Target, a DUF4274 domain-containing protein from Luteibacter (possibly a single domain of it): MHPDLTPDMPRSELHERLHDHNWDDGVALPQAVLDHANCDLPLALDAFWLADAYEALLGGIETTPFNAERLAFGRELAQRILAGHYPRTMTGFHPPLSRVQRYTFAKLGLPSIFLDDIPRAE

Starting antibody Fv: VH: QVHLEESGGGLVKPGGSLRLSCVASGFTFSDYYMSWIRQAPGKGLEWLSYISRSSGSSSNADSMKGRFTISRDNARSSLYLQVHSLRVEDTAVYYCARGSRLTPLALGRLAHWGQGTLVTVSS VL: QSALTQPPSASGTPGQRVTISCSGSSSNIRHFQVHWYQQLPGTAPKLLIYSNDDRPSGVPDRFSGSRSGTSASLAISGLRSEDEADYYCAAYDFLASIAVFGTGTKVTVL

Folding the sequences together gives this model.
Amino acid sequence: MHPDLTPDMPRSELHERLHDHNWDDGVALPQAVLDHANCDLPLALDAFWLADAYEALLGGIETTPFNAERLAFGRELAQRILAGHYPRTMTGFHPPLSRVQRYTFAKLGLPSIFLDDIPRAE
Amino acid sequence: QVHLEESGGGLVKPGGSLRLSCVASGFTFSDYYMSWIRQAPGKGLEWLSYISRSSGSSSNADSMKGRFTISRDNARSSLYLQVHSLRVEDTAVYYCARGSRLTPLALGRLAHWGQGTLVTVSS
Amino acid sequence: QSALTQPPSASGTPGQRVTISCSGSSSNIRHFQVHWYQQLPGTAPKLLIYSNDDRPSGVPDRFSGSRSGTSASLAISGLRSEDEADYYCAAYDFLASIAVFGTGTKVTVL
Repeated sequence: MHPDLTPDMPRSELHERLHDHNWDDGVALPQAVLDHANCDLPLALDAFWLADAYEALLGGIETTPFNAERLAFGRELAQRILAGHYPRTMTGFHPPLSRVQRYTFAKLGLPSIFLDDIPRAE
Repeated sequence: QVHLEESGGGLVKPGGSLRLSCVASGFTFSDYYMSWIRQAPGKGLEWLSYISRSSGSSSNADSMKGRFTISRDNARSSLYLQVHSLRVEDTAVYYCARGSRLTPLALGRLAHWGQGTLVTVSS
Repeated sequence: QSALTQPPSASGTPGQRVTISCSGSSSNIRHFQVHWYQQLPGTAPKLLIYSNDDRPSGVPDRFSGSRSGTSASLAISGLRSEDEADYYCAAYDFLASIAVFGTGTKVTVL
């Protein structure tokens, strides 16, 4: 367990830790969030876009020693999301995309699970 | 005007090796992902391998892992498939096909195919 | 190898509508676009439908496609004798990291 996380940490605090994370510090904290029992699909999708994980799926970027860790993180995260690893909860999610960006990613074949809104449960 | 011409097939004994080639014309070869597909006599299509525009990434079907090397020479507009340790079940027509310009996620969209080269593996 | 499942054959008389199913999984068709190929005897496959339901230039509008859940379907309306061929679906599979073909369907025009 990452030293900044506790086994009982609520989803809301996992969210704050993920959004406060400085990605220049590597992927250890985001990985611990994604491995946490309280991580849900909206939070995993949050991490997907924060990490630019679409690059690991779409290609067109060369792997370097500088980006290799982030690209591997993004590919594993994408695989987990596509495999249904993370549960839907009452929390919603809105991808941080313009209408033009959403259309472009869809035409490139990025799966709709990364593009579609998840409405909040009532 | 897009043309793909495969060559290098023929009769080979089990355990042998072959190098298949595909020469491309009528488009900017270096802009496209390229794939190899095969079809055994009377059977369906099997996606074997693809390679990215700069050769920076590639993938092979599980059935061919360790025996195949896909490569390309963009200066010669040519795609290659080196197959080692050939088996009777590798008998097939081998096709090259032009993939997408942008992403491996569109690999299944193959608008242009060669006419194929026959590999026969027989003792 | 992973393959998408298709019925081995389908048939109809001229003018009828024929449908061909393509059954996949959560690693492929559920998330990724489906493409269809027509293979006339003795020839290389030809792209017939791409991105679930788009037709390349030159493909008649009597060919149509759809995707729902883990399955896809190709429909041929107004069946003609020249439609007698083998038909294959294809989709990217994220576990295999490569595209996979369906098992193929031979369409016979009676």

Binder residues are marked HC (heavy chain) or LC (light chain) and numbered sequentially along each chain; unmarked residues are the target's. Every structure and effect on binding here was computed rather than measured.

The site was a largely nonpolar patch of helices and loops. At the start, HC L102 packed against L108, HC L105 against L57 and L58, and HC T103 against L58, whose backbone it also hydrogen-bonded. LC H31 and LC F32 covered L82 and P111, and LC F94 lay on L82 and A83. Further hydrogen bonds joined LC H31 to the L82 backbone, LC S97 to R75, and HC S54 to E62.

## Design 1

HC A106L + LC S97W was predicted to enhance affinity and became the incumbent. In CDR-H3, leucine reached L108, where alanine had made no steady contact. In CDR-L3, tryptophan traded serine's hydrogen bond for packing on L57, R75 and Q79, while the LC F94 backbone gained a bond to Q79. Both swaps probably buried more nonpolar surface, though their shares could not be separated.

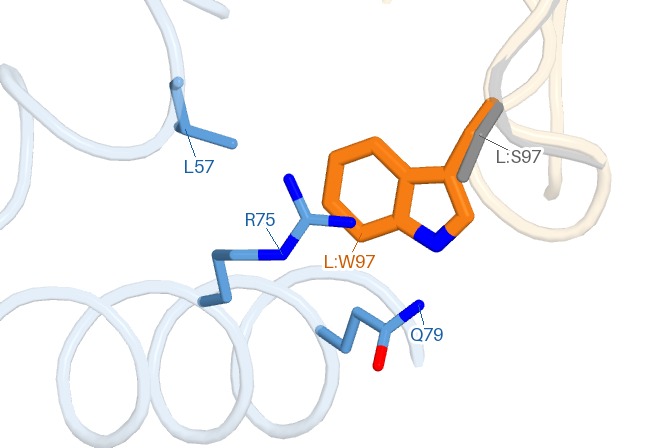
LC S97W beside L57, R75 and Q79, with the old side chain gray, the new one orange and target residues blue. The close-ups each come from a single predicted structure, whose polar contacts are dashed; the discussion ignores those that don't recur across predictions.

## Design 2

With HC L105V + LC H31L, modelled binding fell far below the incumbent's. The shorter valine lost L58, as did the HC T103 hydrogen bond. In CDR-L1, leucine kept packing on L82 but lost P111 and could not reproduce histidine's bond to the L82 backbone. New contacts, including a bond from LC R30 to that backbone, evidently did not compensate.

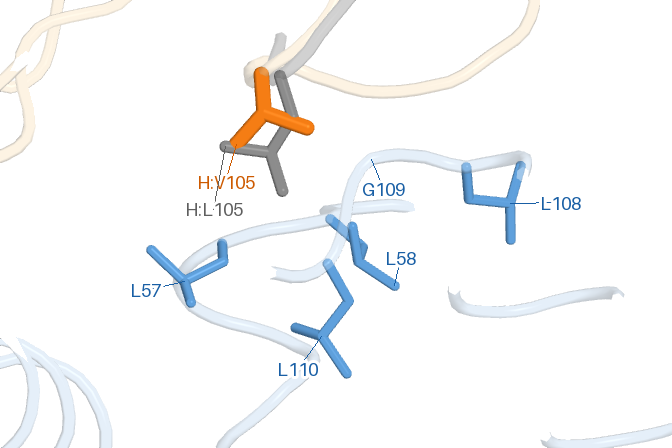
HC L105V beside L57, L58, L108, G109 and L110.

## Design 3

The HC G56S variant, modelled with the target, seemed no different as a binder and was not kept. Glycine at this CDR-H2 position had no steady contact, and serine only grazed E62.

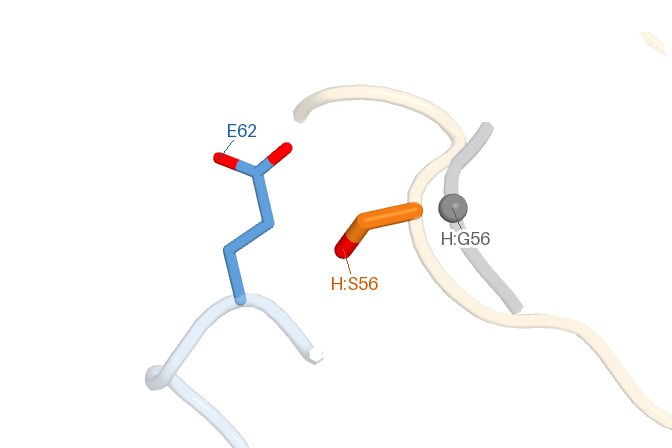
HC G56S beside E62.

## Design 4

For HC R53K + HC L105V, the predicted call was no difference, so the incumbent stayed. Neither basic residue in CDR-H2 engaged the target steadily. Valine again lost L58, and HC T103 moved its hydrogen bond from the L58 backbone to that of L108. Valine's being tolerated here suggested that LC H31L had caused most of design 2's loss.

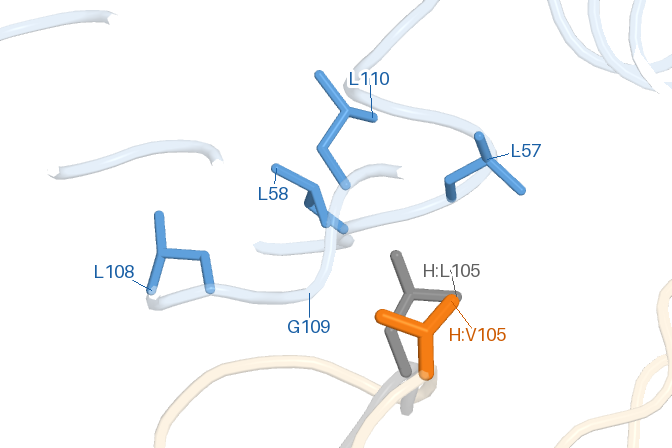
HC L105V beside L57, L58, L108, G109 and L110.

## Design 5

HC L106V + LC H31A was tried, and computed binding dropped sharply. Valine only brushed L108 and G109, where leucine had packed on L108. Alanine lost the bond to the L82 backbone and scarcely reached L82 or P111. Both side chains were probably too short, and the result again pointed toward LC H31 without isolating it.

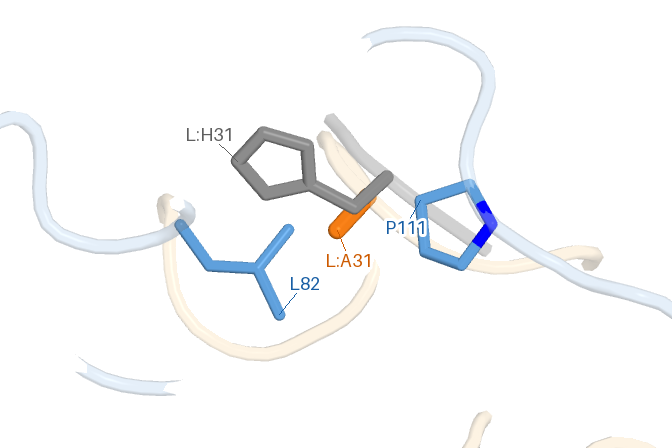
LC H31A beside L82 and P111.

## Design 6

HC L105M + HC L106N was predicted to reduce affinity. Methionine kept leucine's contacts and added L110. Asparagine replaced packing on L108 with hydrogen bonding to the K107 and L108 backbone. That may have been a poor exchange, since an amide must shed water to bond, although methionine's flexibility could also have carried a cost.

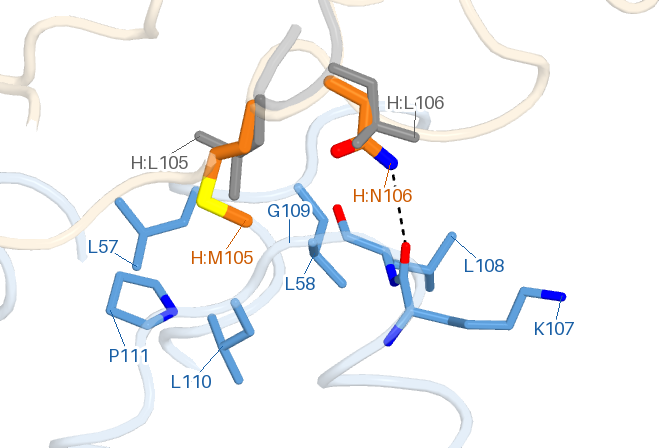
HC L105M + HC L106N beside L57, L58 and the stretch from K107 to P111.

## Design 7

LC F94A raised modelled binding above the incumbent's and was carried forward. Alanine kept the backbone bond to Q79 but gave up the ring's packing on Q79, L82 and A83. LC H31 gained I113, while HC T103 lost its hold on L58. These contacts did not readily explain the gain; perhaps the ring had crowded the helix.

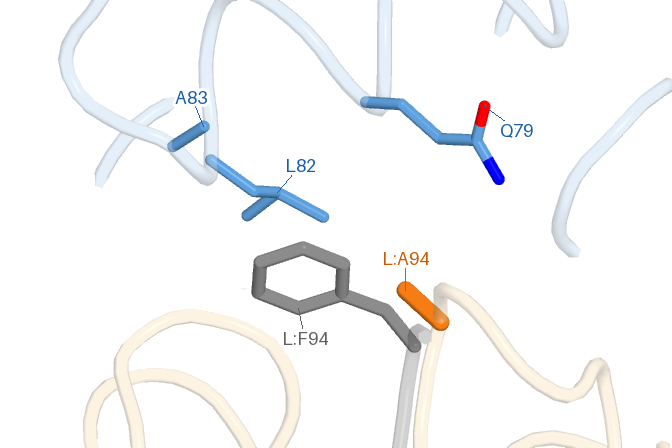
LC F94A beside Q79, L82 and A83.

## Design 8

The HC P104N + LC F32H variant seemed a far weaker binder in the model, which could not place it reliably. Proline had rested on L58 and phenylalanine on L82 and P111. More polar replacements plausibly suited those surfaces poorly, and losing proline may have loosened CDR-H3.

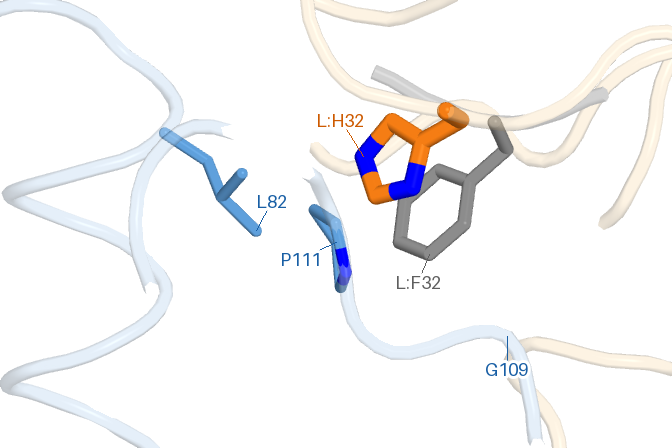
LC F32H beside L82, G109 and P111.

## Design 9

The predicted call on HC L102H + LC L95F was no difference, and neither swap was kept. Histidine packed on L108 as leucine had, and phenylalanine firmed up a glancing contact with Q79. Hydrogen bonds returned from HC S54 to E62 and from HC T103 to the L58 backbone, so a fuller set of contacts did not guarantee a gain.

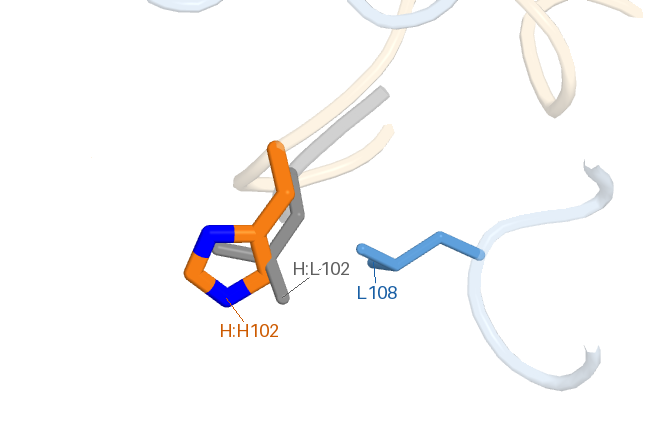
HC L102H beside L108.

## Design 10

HC L102Y + LC Q33F was tried, and binding rose in the model, making this the incumbent. Tyrosine maintained the packing on L108. Phenylalanine settled onto G109, where glutamine had lacked a steady partner, and HC T103 regained both packing and its hydrogen bond at L58. Glycine leaves its backbone exposed to a flat ring, which may have helped, but neither swap was tested alone.

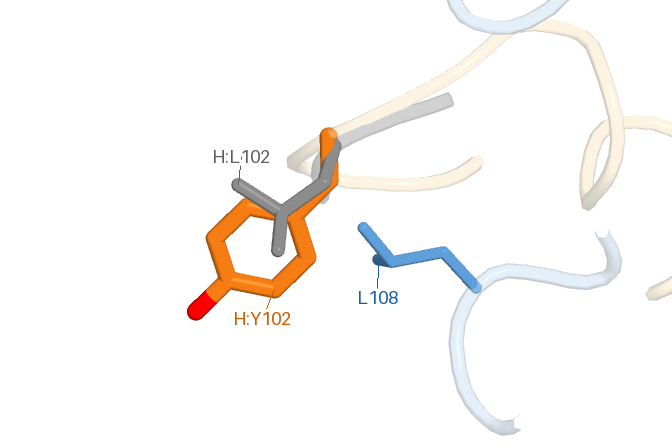
HC L102Y beside L108.

## Design 11

HC G56S, repeated on the new incumbent, was predicted to be affinity-neutral and was set aside. Serine now packed on E62, which glycine had only skimmed, suggesting that this edge of the site offered little.

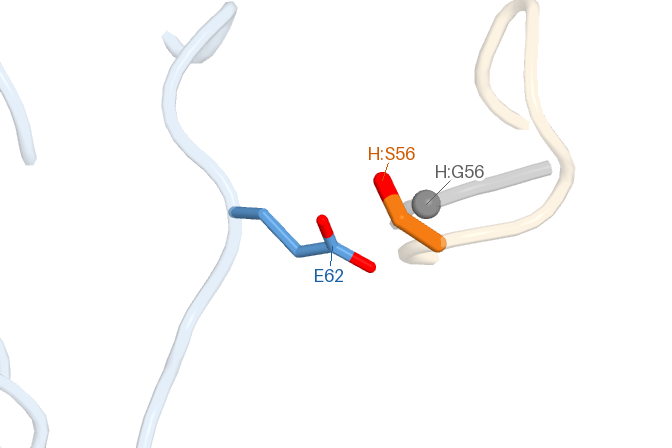
HC G56S beside E62.

## Design 12

With HC P104G + LC W97R, modelled binding was far below the incumbent's, and no dependable pose emerged. Glycine removed the rigid ring that had covered L58 and G59. Arginine replaced the indole on L57, R75 and Q79 with a positive charge that R75 might repel. Either could have been responsible.

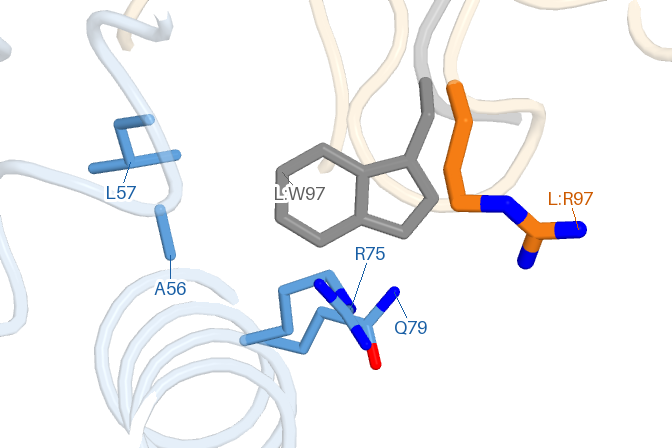
LC W97R, laid onto the incumbent's pose, beside A56, L57, R75 and Q79.

## Design 13

The HC T103S variant seemed a weaker binder when modelled. Serine still packed on L108 and bonded to its backbone, but lost both packing and bonding at L58, while LC F33 slipped off G109. Threonine's methyl group probably helped seat the loop. The L58 bond alone was an unlikely explanation, since designs 4 and 7 had lost it without a net penalty.

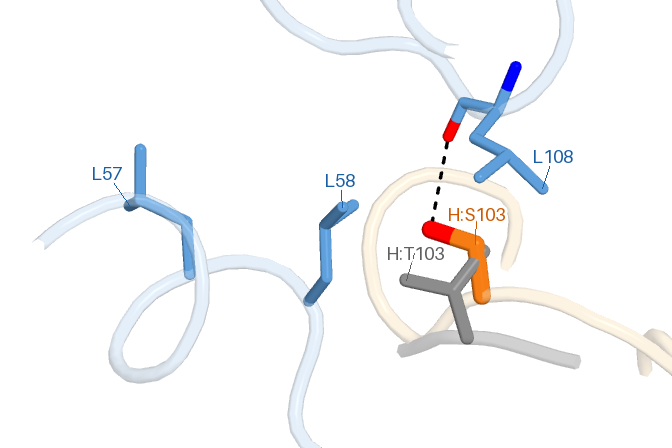
HC T103S beside L57, L58 and L108.

## Design 14

For HC Y102F + LC F33M, the predicted call was far worse. Phenylalanine still packed on L108, but methionine left G109 and only grazed A106, and HC T103 stopped packing on L58. The lost ring over G109 was the more visible change, though a role for tyrosine's hydroxyl could not be excluded.

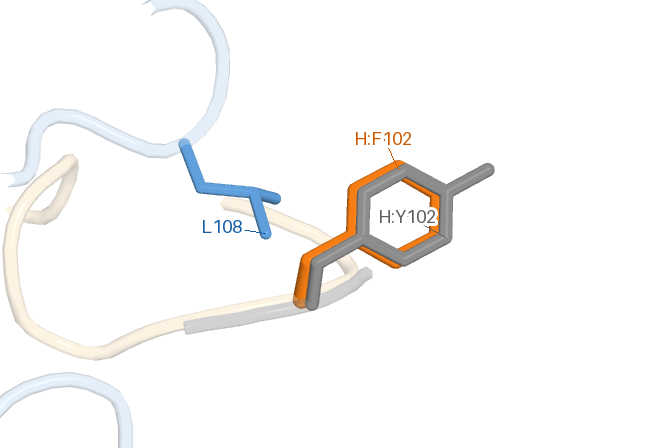
HC Y102F beside L108.

## Design 15

HC L106W + LC F32K was tried, and computed binding dropped steeply, leaving no trustworthy pose. Tryptophan may have been too bulky for leucine's place against L108, while lysine brought a charge to the position facing nonpolar L82 and P111. As in design 8, the cost of replacing LC F32 was not isolated.

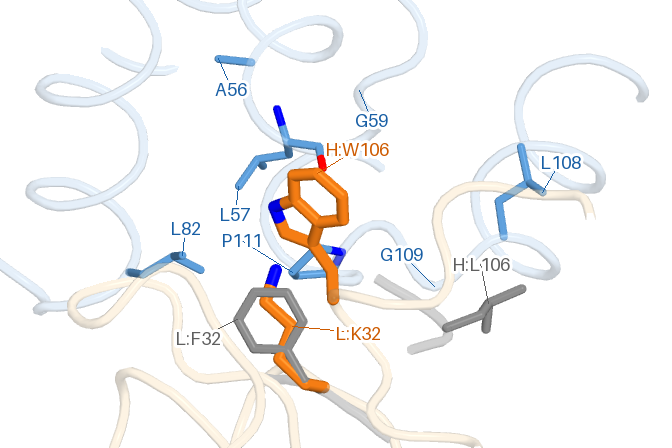
LC F32K + HC L106W, laid onto the incumbent's pose, with target residues including L82, L108, G109 and P111.

## Design 16

HC G56S + HC P104R was predicted to reduce affinity greatly. Serine made no steady contact. Arginine exchanged proline's packing on L58 and G59 for hydrogen bonds to the L57 and L58 backbone, and HC T103 lost its packing on L58. Because HC G56S alone had been neutral, replacing proline was the likely cause.

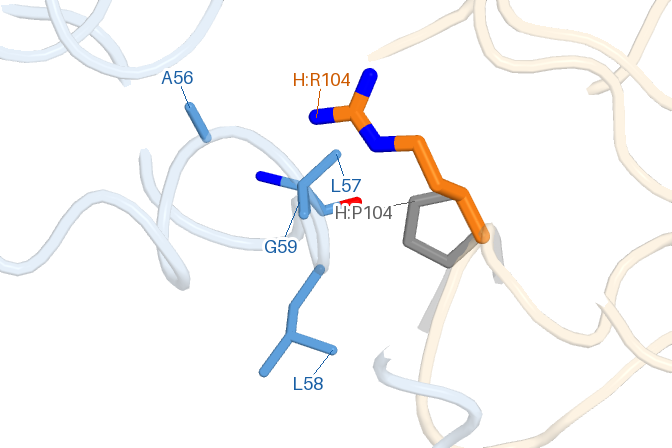
HC P104R beside A56, L57, L58 and G59.

## The resulting binder

Design 10 was the best overall, with a confidently modelled interface and far better predicted binding than the start. It carried HC L102Y + HC A106L + LC Q33F + LC F94A + LC S97W.

Final sequence: VH: QVHLEESGGGLVKPGGSLRLSCVASGFTFSDYYMSWIRQAPGKGLEWLSYISRSSGSSSNADSMKGRFTISRDNARSSLYLQVHSLRVEDTAVYYCARGSRYTPLLLGRLAHWGQGTLVTVSS VL: QSALTQPPSASGTPGQRVTISCSGSSSNIRHFFVHWYQQLPGTAPKLLIYSNDDRPSGVPDRFSGSRSGTSASLAISGLRSEDEADYYCAAYDALAWIAVFGTGTKVTVL

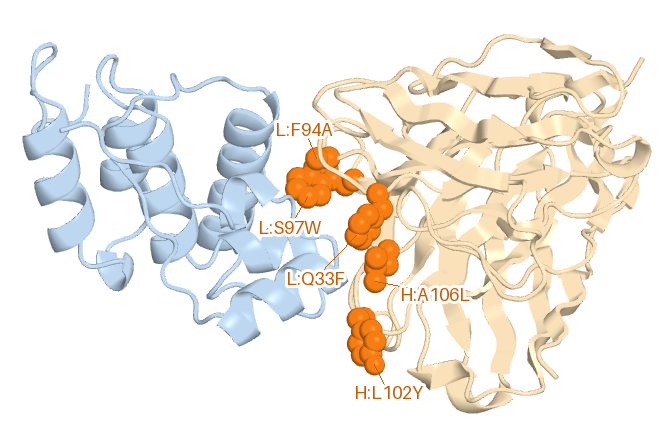
The final complex, with the target pale blue, the binder pale orange and the side chains changed from the start as orange spheres.

The predictions favored mostly nonpolar, well-fitted side chains from CDR-H3, CDR-L1 and CDR-L3. Around L57, L58 and L108, they favored HC T103, the rigid HC P104 and the mid-sized HC L106, with HC Y102 and HC L105 at more tolerant positions. The light chain did best with LC H31 bonding to the L82 backbone, aromatic LC F32 on L82 and P111, LC F33 over G109, and LC W97 across L57, R75 and Q79. The small LC A94 was preferred to a ring.

Much of this evidence came from paired swaps. Within that limit, the predictions argued against trading nonpolar packing for backbone hydrogen bonds, putting charges at the packing positions, or replacing HC P104 or LC H31. Added contact with E62 brought no predicted benefit.